A tryptophan sat amid the acidic side chains of one helix, with a short strand alongside, at the chosen site on a DUF4442 domain-containing protein from a Planctomycetota bacterium. The starting design was an 89-residue helical minibinder.

Target sequence: MSRLQNRKLSPWAMKWMLNLFPPLLFQRIKILEVSQDFQYCRVRVKRSIWTRNLHGTTFGGTIYSAADSPLPMLYWQLFAQRGLQVESWLQAGQIRYEKPAATELILEFRLSDEDVAWATAELESKGRFRQSIDVQAVDLNGTICARISMEAYVRLARDEQGAHAAF

Starting binder: RPEPPSDDEYRRRRRRSRDARELRRLKRQVYALINRLNALRNRNGNDRRAISRSEYQRYRAFADDADISNLASLRRFLRALRKREARRR

The predicted pose of the binder on its target:
């Protein structure tokens, strides 16, 4: 686990790893793009199956599943490329269903340069940070169908703990 | 009458003084900029340059807590904020 977690991946390798992960593949969730700097990820969720089977929970579960991995994976590789080994995951999340989807849904995840600068400083000084991020699930007509609030947690990996006096 | 500081001690004092002045200067610029970007949220909710309330609170706390060891980080952060302010609406 730690050996793989500490590896630098290309954006295409990260995209392939996620797209072949059975929970995403089975729910028809696809990573469409990961940017070269790991500051952007775009995700697609297909509509038709979950609309017909839904008592809200299945629909929400699929959308929430689409939002679970991208932000932690972006930070993991963003910092790996910069020589910092981190562990990252969502500690909390909330989803609000606004409207039924007319088409497939697109979710976009962005890390601004100022967020990266802030996050780097937090890792250097404190060894960890938490960040709340809002993401929207938008259909192809531009309708916001769900709003997701997430709290990401990122910390230096155990191997980095030997240098914790610096943080 | 205390002894005058050695050349190395004098250089360290000057460096710390320069760094303290730079820290204050950088903090003033960061505060001014995040306040401007925060105010944009109320004037035009669709302005792409605007920062959210949670971003404002987080960035303000970062500036409040920053010390001399954070000079490089503050410079990177300020450069990123200036780039955001330079975006078109």
């Amino acid at each position: 686990m730690s050996r793989l977690q500490n590896r630098k991946l290309s954006p295409w390798a990260m995209k392939w790893m996620l797209n072949l992960f059975p929970p995403l593949l089975f729910q028809r969730i696809k990573i469409l793009e990961v940017s070269q700097d790991f500051q952007y990820c775009r995700v697609r969720v297909k509509r038709s199956i979950w609309t017909r089977n839904l008592h809200g929970t299945t629909f929400g579960g699929t959308i929430y599943s689409a939002a679970d991995s991208p932000l932690p994976m972006l930070y993991w590789q963003l910092f790996a490329q910069r020589g910092l080994q981190v562990e990252s995951w969502l500690q909390a999340g909330q989803i609000r269903y606004e409207k039924p989807a007319a088409t497939e849904l697109i979710l976009e995840f962005r890390l601004s340069d100022e967020d990266v600068a802030w996050a780097t400083a937090e890792l250097e000084s404190k060894g960890r940070f938490r960040q709340s991020i809002d993401v929207q699930a938008v259909d192809l007509n531009g309708t916001i169908c769900a709003r997701i609030s997430m709290e990401a947690y990122v910390r230096l990996a155990r191997d980095e703990q030997g240098a914790h006096a610096a943080f | 009458r205390p002894e005058p500081p050695s050349d190395d001690e004098y250089r360290r004092r000057r460096r710390r003084s320069r760094d303290a002045r730079e820290l204050r200067r950088l903090k003033r610029q960061v505060y001014a900029l995040i306040n401007r970007l925060n105010a944009l949220r109320n004037r035009n909710g669709n302005d792409r340059r605007a920062i959210s309330r949670s971003e404002y609170q987080r960035y303000r706390a970062f500036a409040d807590d920053a010390d001399i060891s954070n000079l490089a980080s503050l410079r990177r952060f300020l450069r990123a904020l200036r780039k955001r302010e330079a975006r078109r609406r």

All structures here were computed, and designs were judged by prediction rather than by measured affinity. The binder's second and third helices faced the target's Trp118 and its acidic neighbours Asp113, Glu114, Asp115 and Glu124. Each design was compared with the baseline, the best binder up to that point.

The first design, F77Y, added a hydroxyl to a third-helix ring that rested against the target's Glu114, Ala117 and Trp118. Predicted binding fell sharply against the baseline. No reliable complex emerged, perhaps because the hydroxyl had neither room nor a hydrogen-bond partner there.

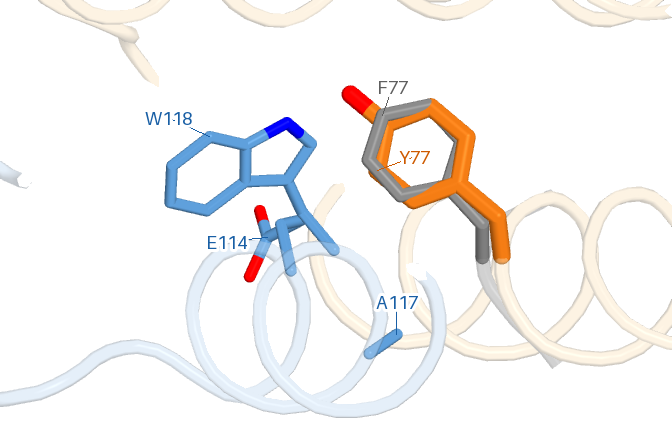
F77Y beside target Glu114, Ala117 and Trp118, with the old side chain gray, the new one orange and target residues blue. The close-ups each come from a single predicted structure, whose polar contacts are dashed; the description keeps to bonds found in a majority of the models.

Y59N+L81R changed two neighbours of the target's Glu114: Tyr59 in the second helix, which also hydrogen-bonded to target Asp115, and Leu81 in the third. This variant was predicted to bind far less tightly than the baseline. Its placement was uncertain, and although lost packing around Glu114 was plausible, neither mutation could be singled out.

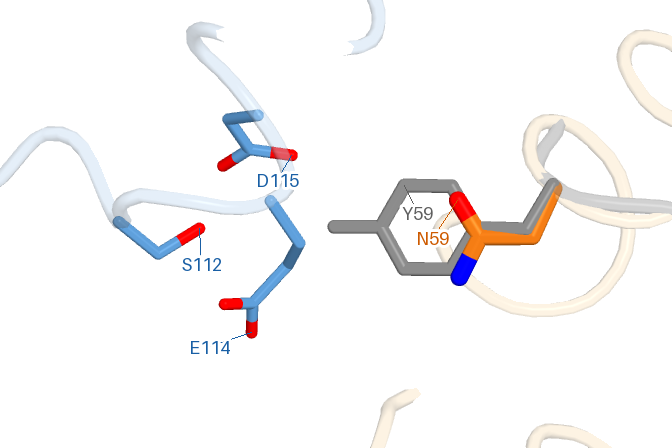
Y59N, laid onto the earlier pose, with target Ser112, Glu114 and Asp115.

D65Q neutralized a second-helix aspartate that only grazed the target's Lys126. With it swapped in, the modelled binder ended up binding much like the baseline. Gln65 hydrogen-bonded to the lysine, apparently adding little at the edge of the site, and was not kept.

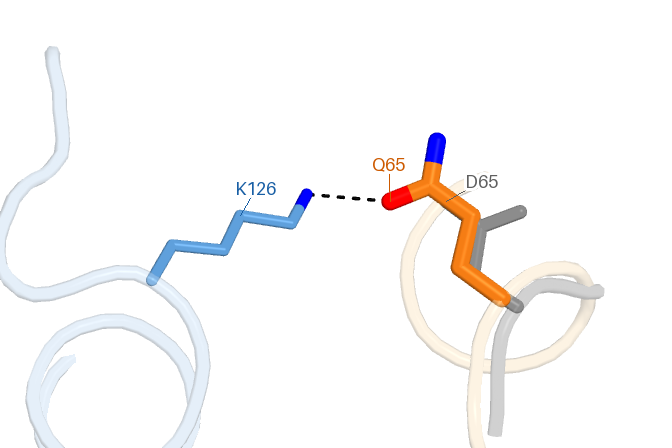
D65Q near target Lys126.

F62V shrank a second-helix residue that lay against the target's Trp118 and Ala121. The prediction was a much looser binder than the baseline. The model found no dependable pose; valine was probably too short to reach the tryptophan, and its branching also suits helices poorly.

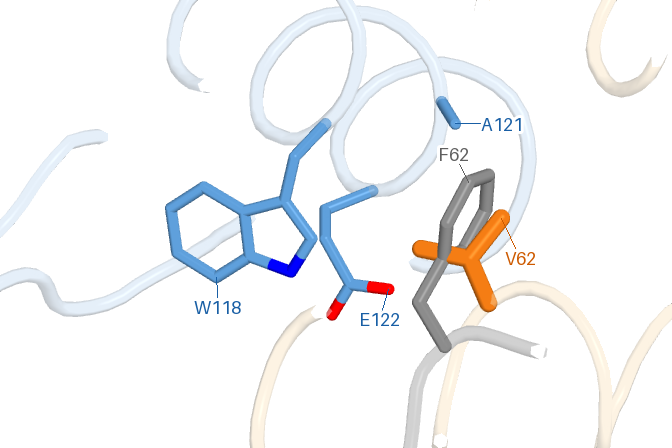
F62V with target Trp118, Ala121 and Glu122.

R58F replaced a second-helix arginine that formed a salt bridge with the target's Asp115 and leaned on its Trp118 and Gln131. It was flagged for a large predicted affinity loss. The complex could not be placed with confidence. A ring could offer packing, but presumably nothing to replace the charge pairing.

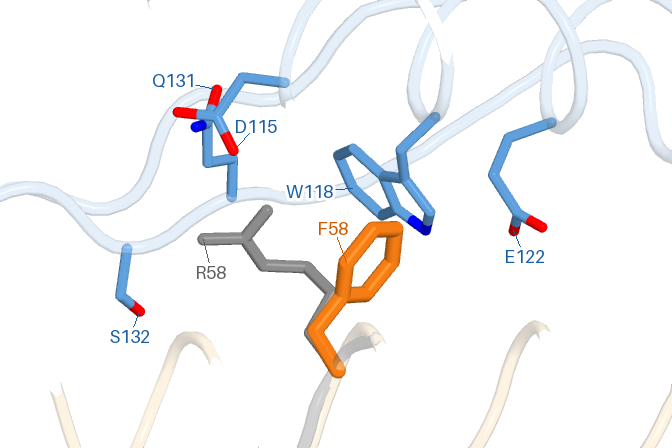
R58F, laid onto the earlier pose, with target Asp115, Trp118, Glu122, Gln131 and Ser132.

S73Q+L81F enlarged two third-helix residues. Ser73 had touched the target's Ala121 and hydrogen-bonded to its Glu124, while Leu81 had met its Glu114. Computed binding dropped far below the baseline. With no trustworthy pose, crowding at either position remained a guess.

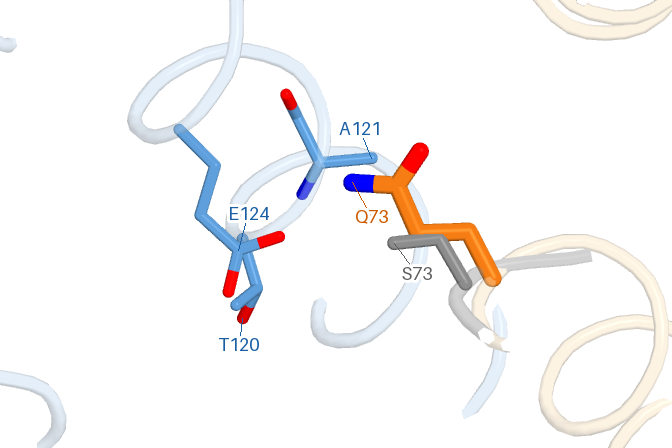
S73Q, laid onto the earlier pose, with target Thr120, Ala121 and Glu124.

Y59F+F77Y removed the Tyr59 hydroxyl, a partner of target Asp115, and again added one to Phe77, next to target Trp118. The pair was expected to bind much less tightly than the baseline. Docking was again uncertain, and since F77Y alone had done the same, the effect of Y59F stayed unknown.

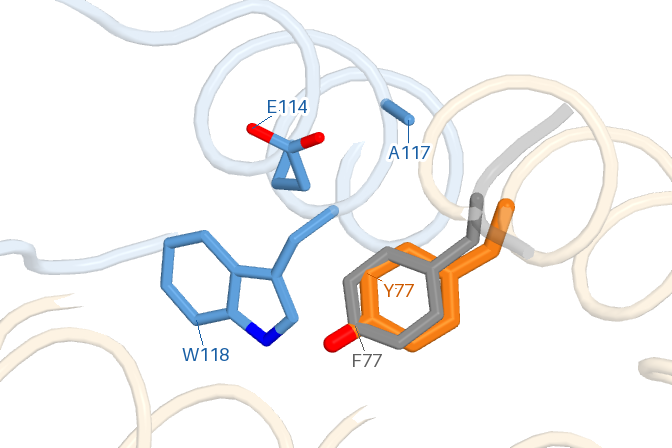
F77Y with target Glu114, Ala117 and Trp118.

E55N took away a second-helix negative charge that sat close to the target's Asp115. The swap gave a stronger predicted binder and became the baseline. Asn55 scarcely reached the aspartate, so the gain likely came from relieving repulsion rather than from a new bond.

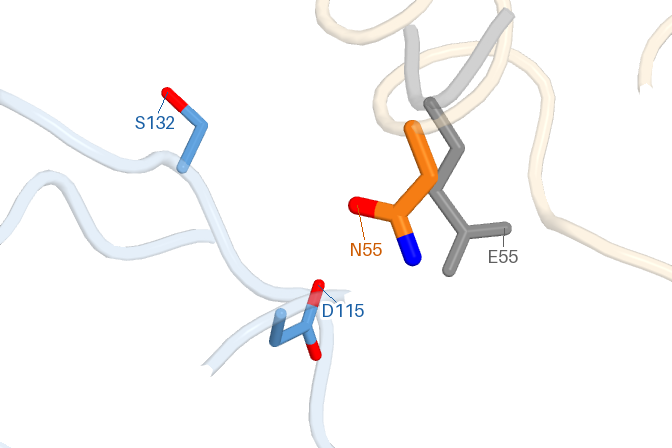
E55N near target Asp115 and Ser132.

R84K shortened a third-helix side chain that lay along the target's Glu114 and formed a salt bridge with it. In the model, this made the binder looser than the baseline. Lys84 kept both interactions, while binder Tyr59 gained contact with target Trp118 and binder Asp65 paired with target Lys126. The contacts did not explain the decline, though arginine's broader hydrogen-bonding head may suit a carboxylate better.

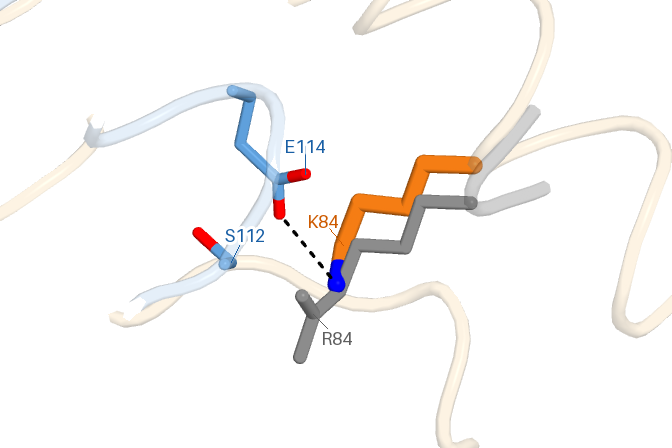
R84K with target Ser112 and Glu114.

L33V+R87L altered the first helix and the C-terminal tail, where neither residue had steady contact with the target. The pair was flagged for a predicted affinity gain and joined E55N in the baseline. The new residues made no lasting target contact either, so the cause was unclear and neither could take the credit.

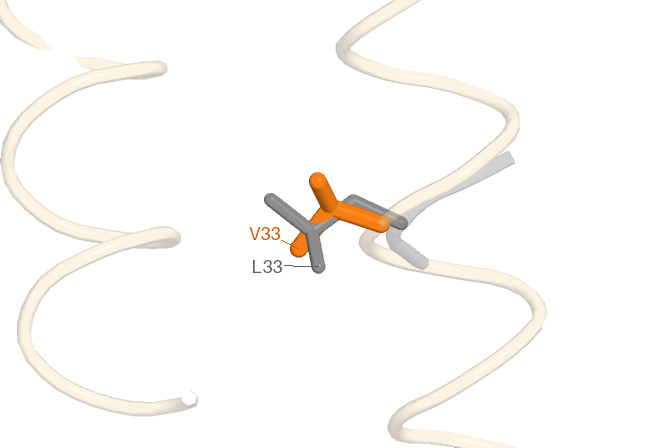
L33V, with no target residue close enough to be drawn.

S73A removed the third-helix hydroxyl that bonded to the target's Glu124, on a residue also touching its Ala121. Predicted binding stayed about level with the baseline, which was retained. Ala73 still met Ala121, suggesting that the hydrogen bond had been dispensable in this pose.

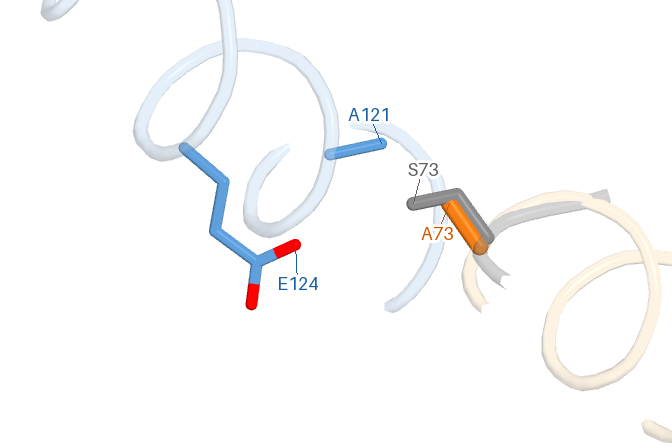
S73A with target Ala121 and Glu124.

L81K put a positive charge where the binder's leucine pressed against target Glu114. Taken alone, it was predicted to bind far less tightly than the baseline. No convincing pose remained, despite the opposite charges. Leucine's compact nonpolar shape probably mattered more, a reading consistent with the earlier paired designs carrying arginine or phenylalanine there.

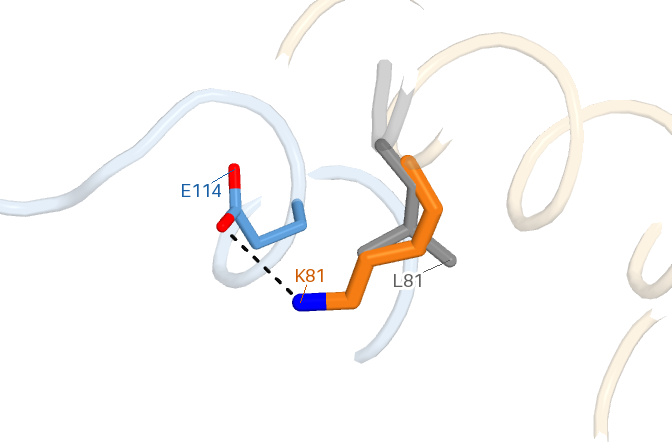
L81K beside target Glu114.

N55H+R58M changed both Asn55, at the fringe of target Asp115, and Arg58, its salt-bridge partner. With both swapped in, the modelled binder ended up much weaker than the baseline. His55 hydrogen-bonded to Asp115 and Met58 preserved the packing with target Trp118 and Gln131, but the salt bridge was gone. Together with R58F, this pointed to the lost charge, although N55H was never tested separately.

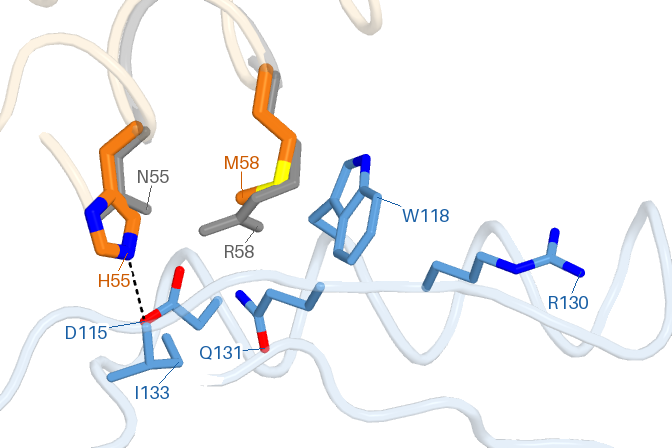
R58M and N55H with target Asp115, Trp118, Arg130, Gln131 and Ile133.

F62M exchanged the ring against the target's Trp118 and Ala121 for a flexible nonpolar chain. The result was a tighter predicted binder, carried forward as the baseline. Met62 touched only Trp118, and the pose shifted. Binder Arg58 left Trp118 and Gln131 to contact target Ile133 and hydrogen-bond to the Ser132 backbone. Binder Ser54 gained a hydrogen bond to target Asp134, while Tyr59 lost its bond to Asp115. Methionine seemed to supply the reach that valine lacked while letting the helix settle toward the strand.

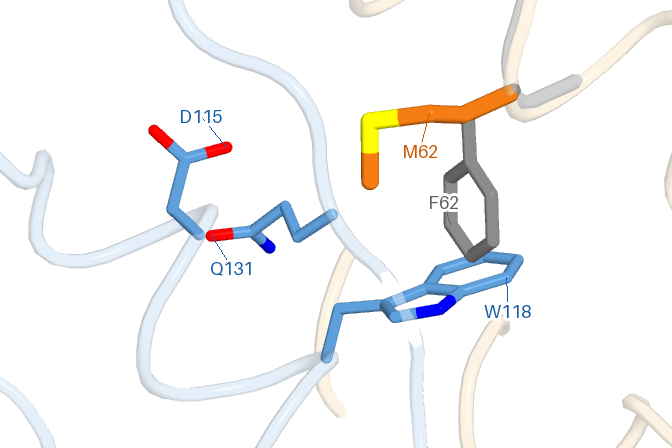
F62M, with the old binder laid onto the new pose, beside target Asp115, Trp118 and Gln131.

R84Q neutralized the binder arginine paired with target Glu114. It was flagged for a large predicted affinity loss against the baseline. Gln84 touched and hydrogen-bonded to the glutamate, but the pose moved. Binder Arg58 returned to Trp118 and Tyr59 to Asp115, and the new contacts with target Ser132, Ile133 and Asp134 disappeared. The salt bridge had probably helped hold that arrangement.

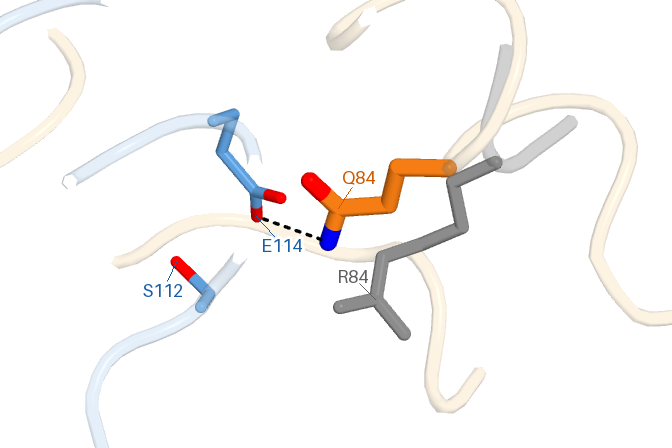
R84Q with target Ser112 and Glu114.

The best design overall was L33V+E55N+F62M+R87L, with a confidently modelled interface and far better predicted binding than the start.

Final binder: RPEPPSDDEYRRRRRRSRDARELRRLKRQVYAVINRLNALRNRNGNDRRAISRSNYQRYRAMADDADISNLASLRRFLRALRKREALRR

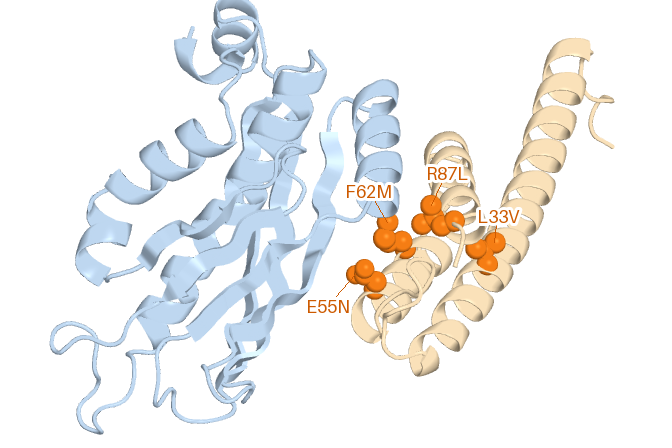
The final complex, with the target pale blue, the binder pale orange and side chains that differ from the start as orange spheres.

The predictions favored a nonpolar cluster around the target's Trp118 and Glu114, flanked by positive charge. On the binder, that meant a long, flexible methionine at 62, phenylalanine at 77 and leucine at 81. Arginine was preferred at 58, facing target Asp115, and at 84, facing Glu114, with a neutral residue such as asparagine at 55. Binder Arg76, paired with target Glu124, and Tyr59, against Glu114, also contributed contacts but were never changed in isolation. Position 65 tolerated glutamine and position 73 alanine, at least before the pose shifted. The models argued against an acid next to Asp115, replacing Arg58 or Arg84, valine at 62, a hydroxyl on the ring at 77, and trading Leu81 for a charge.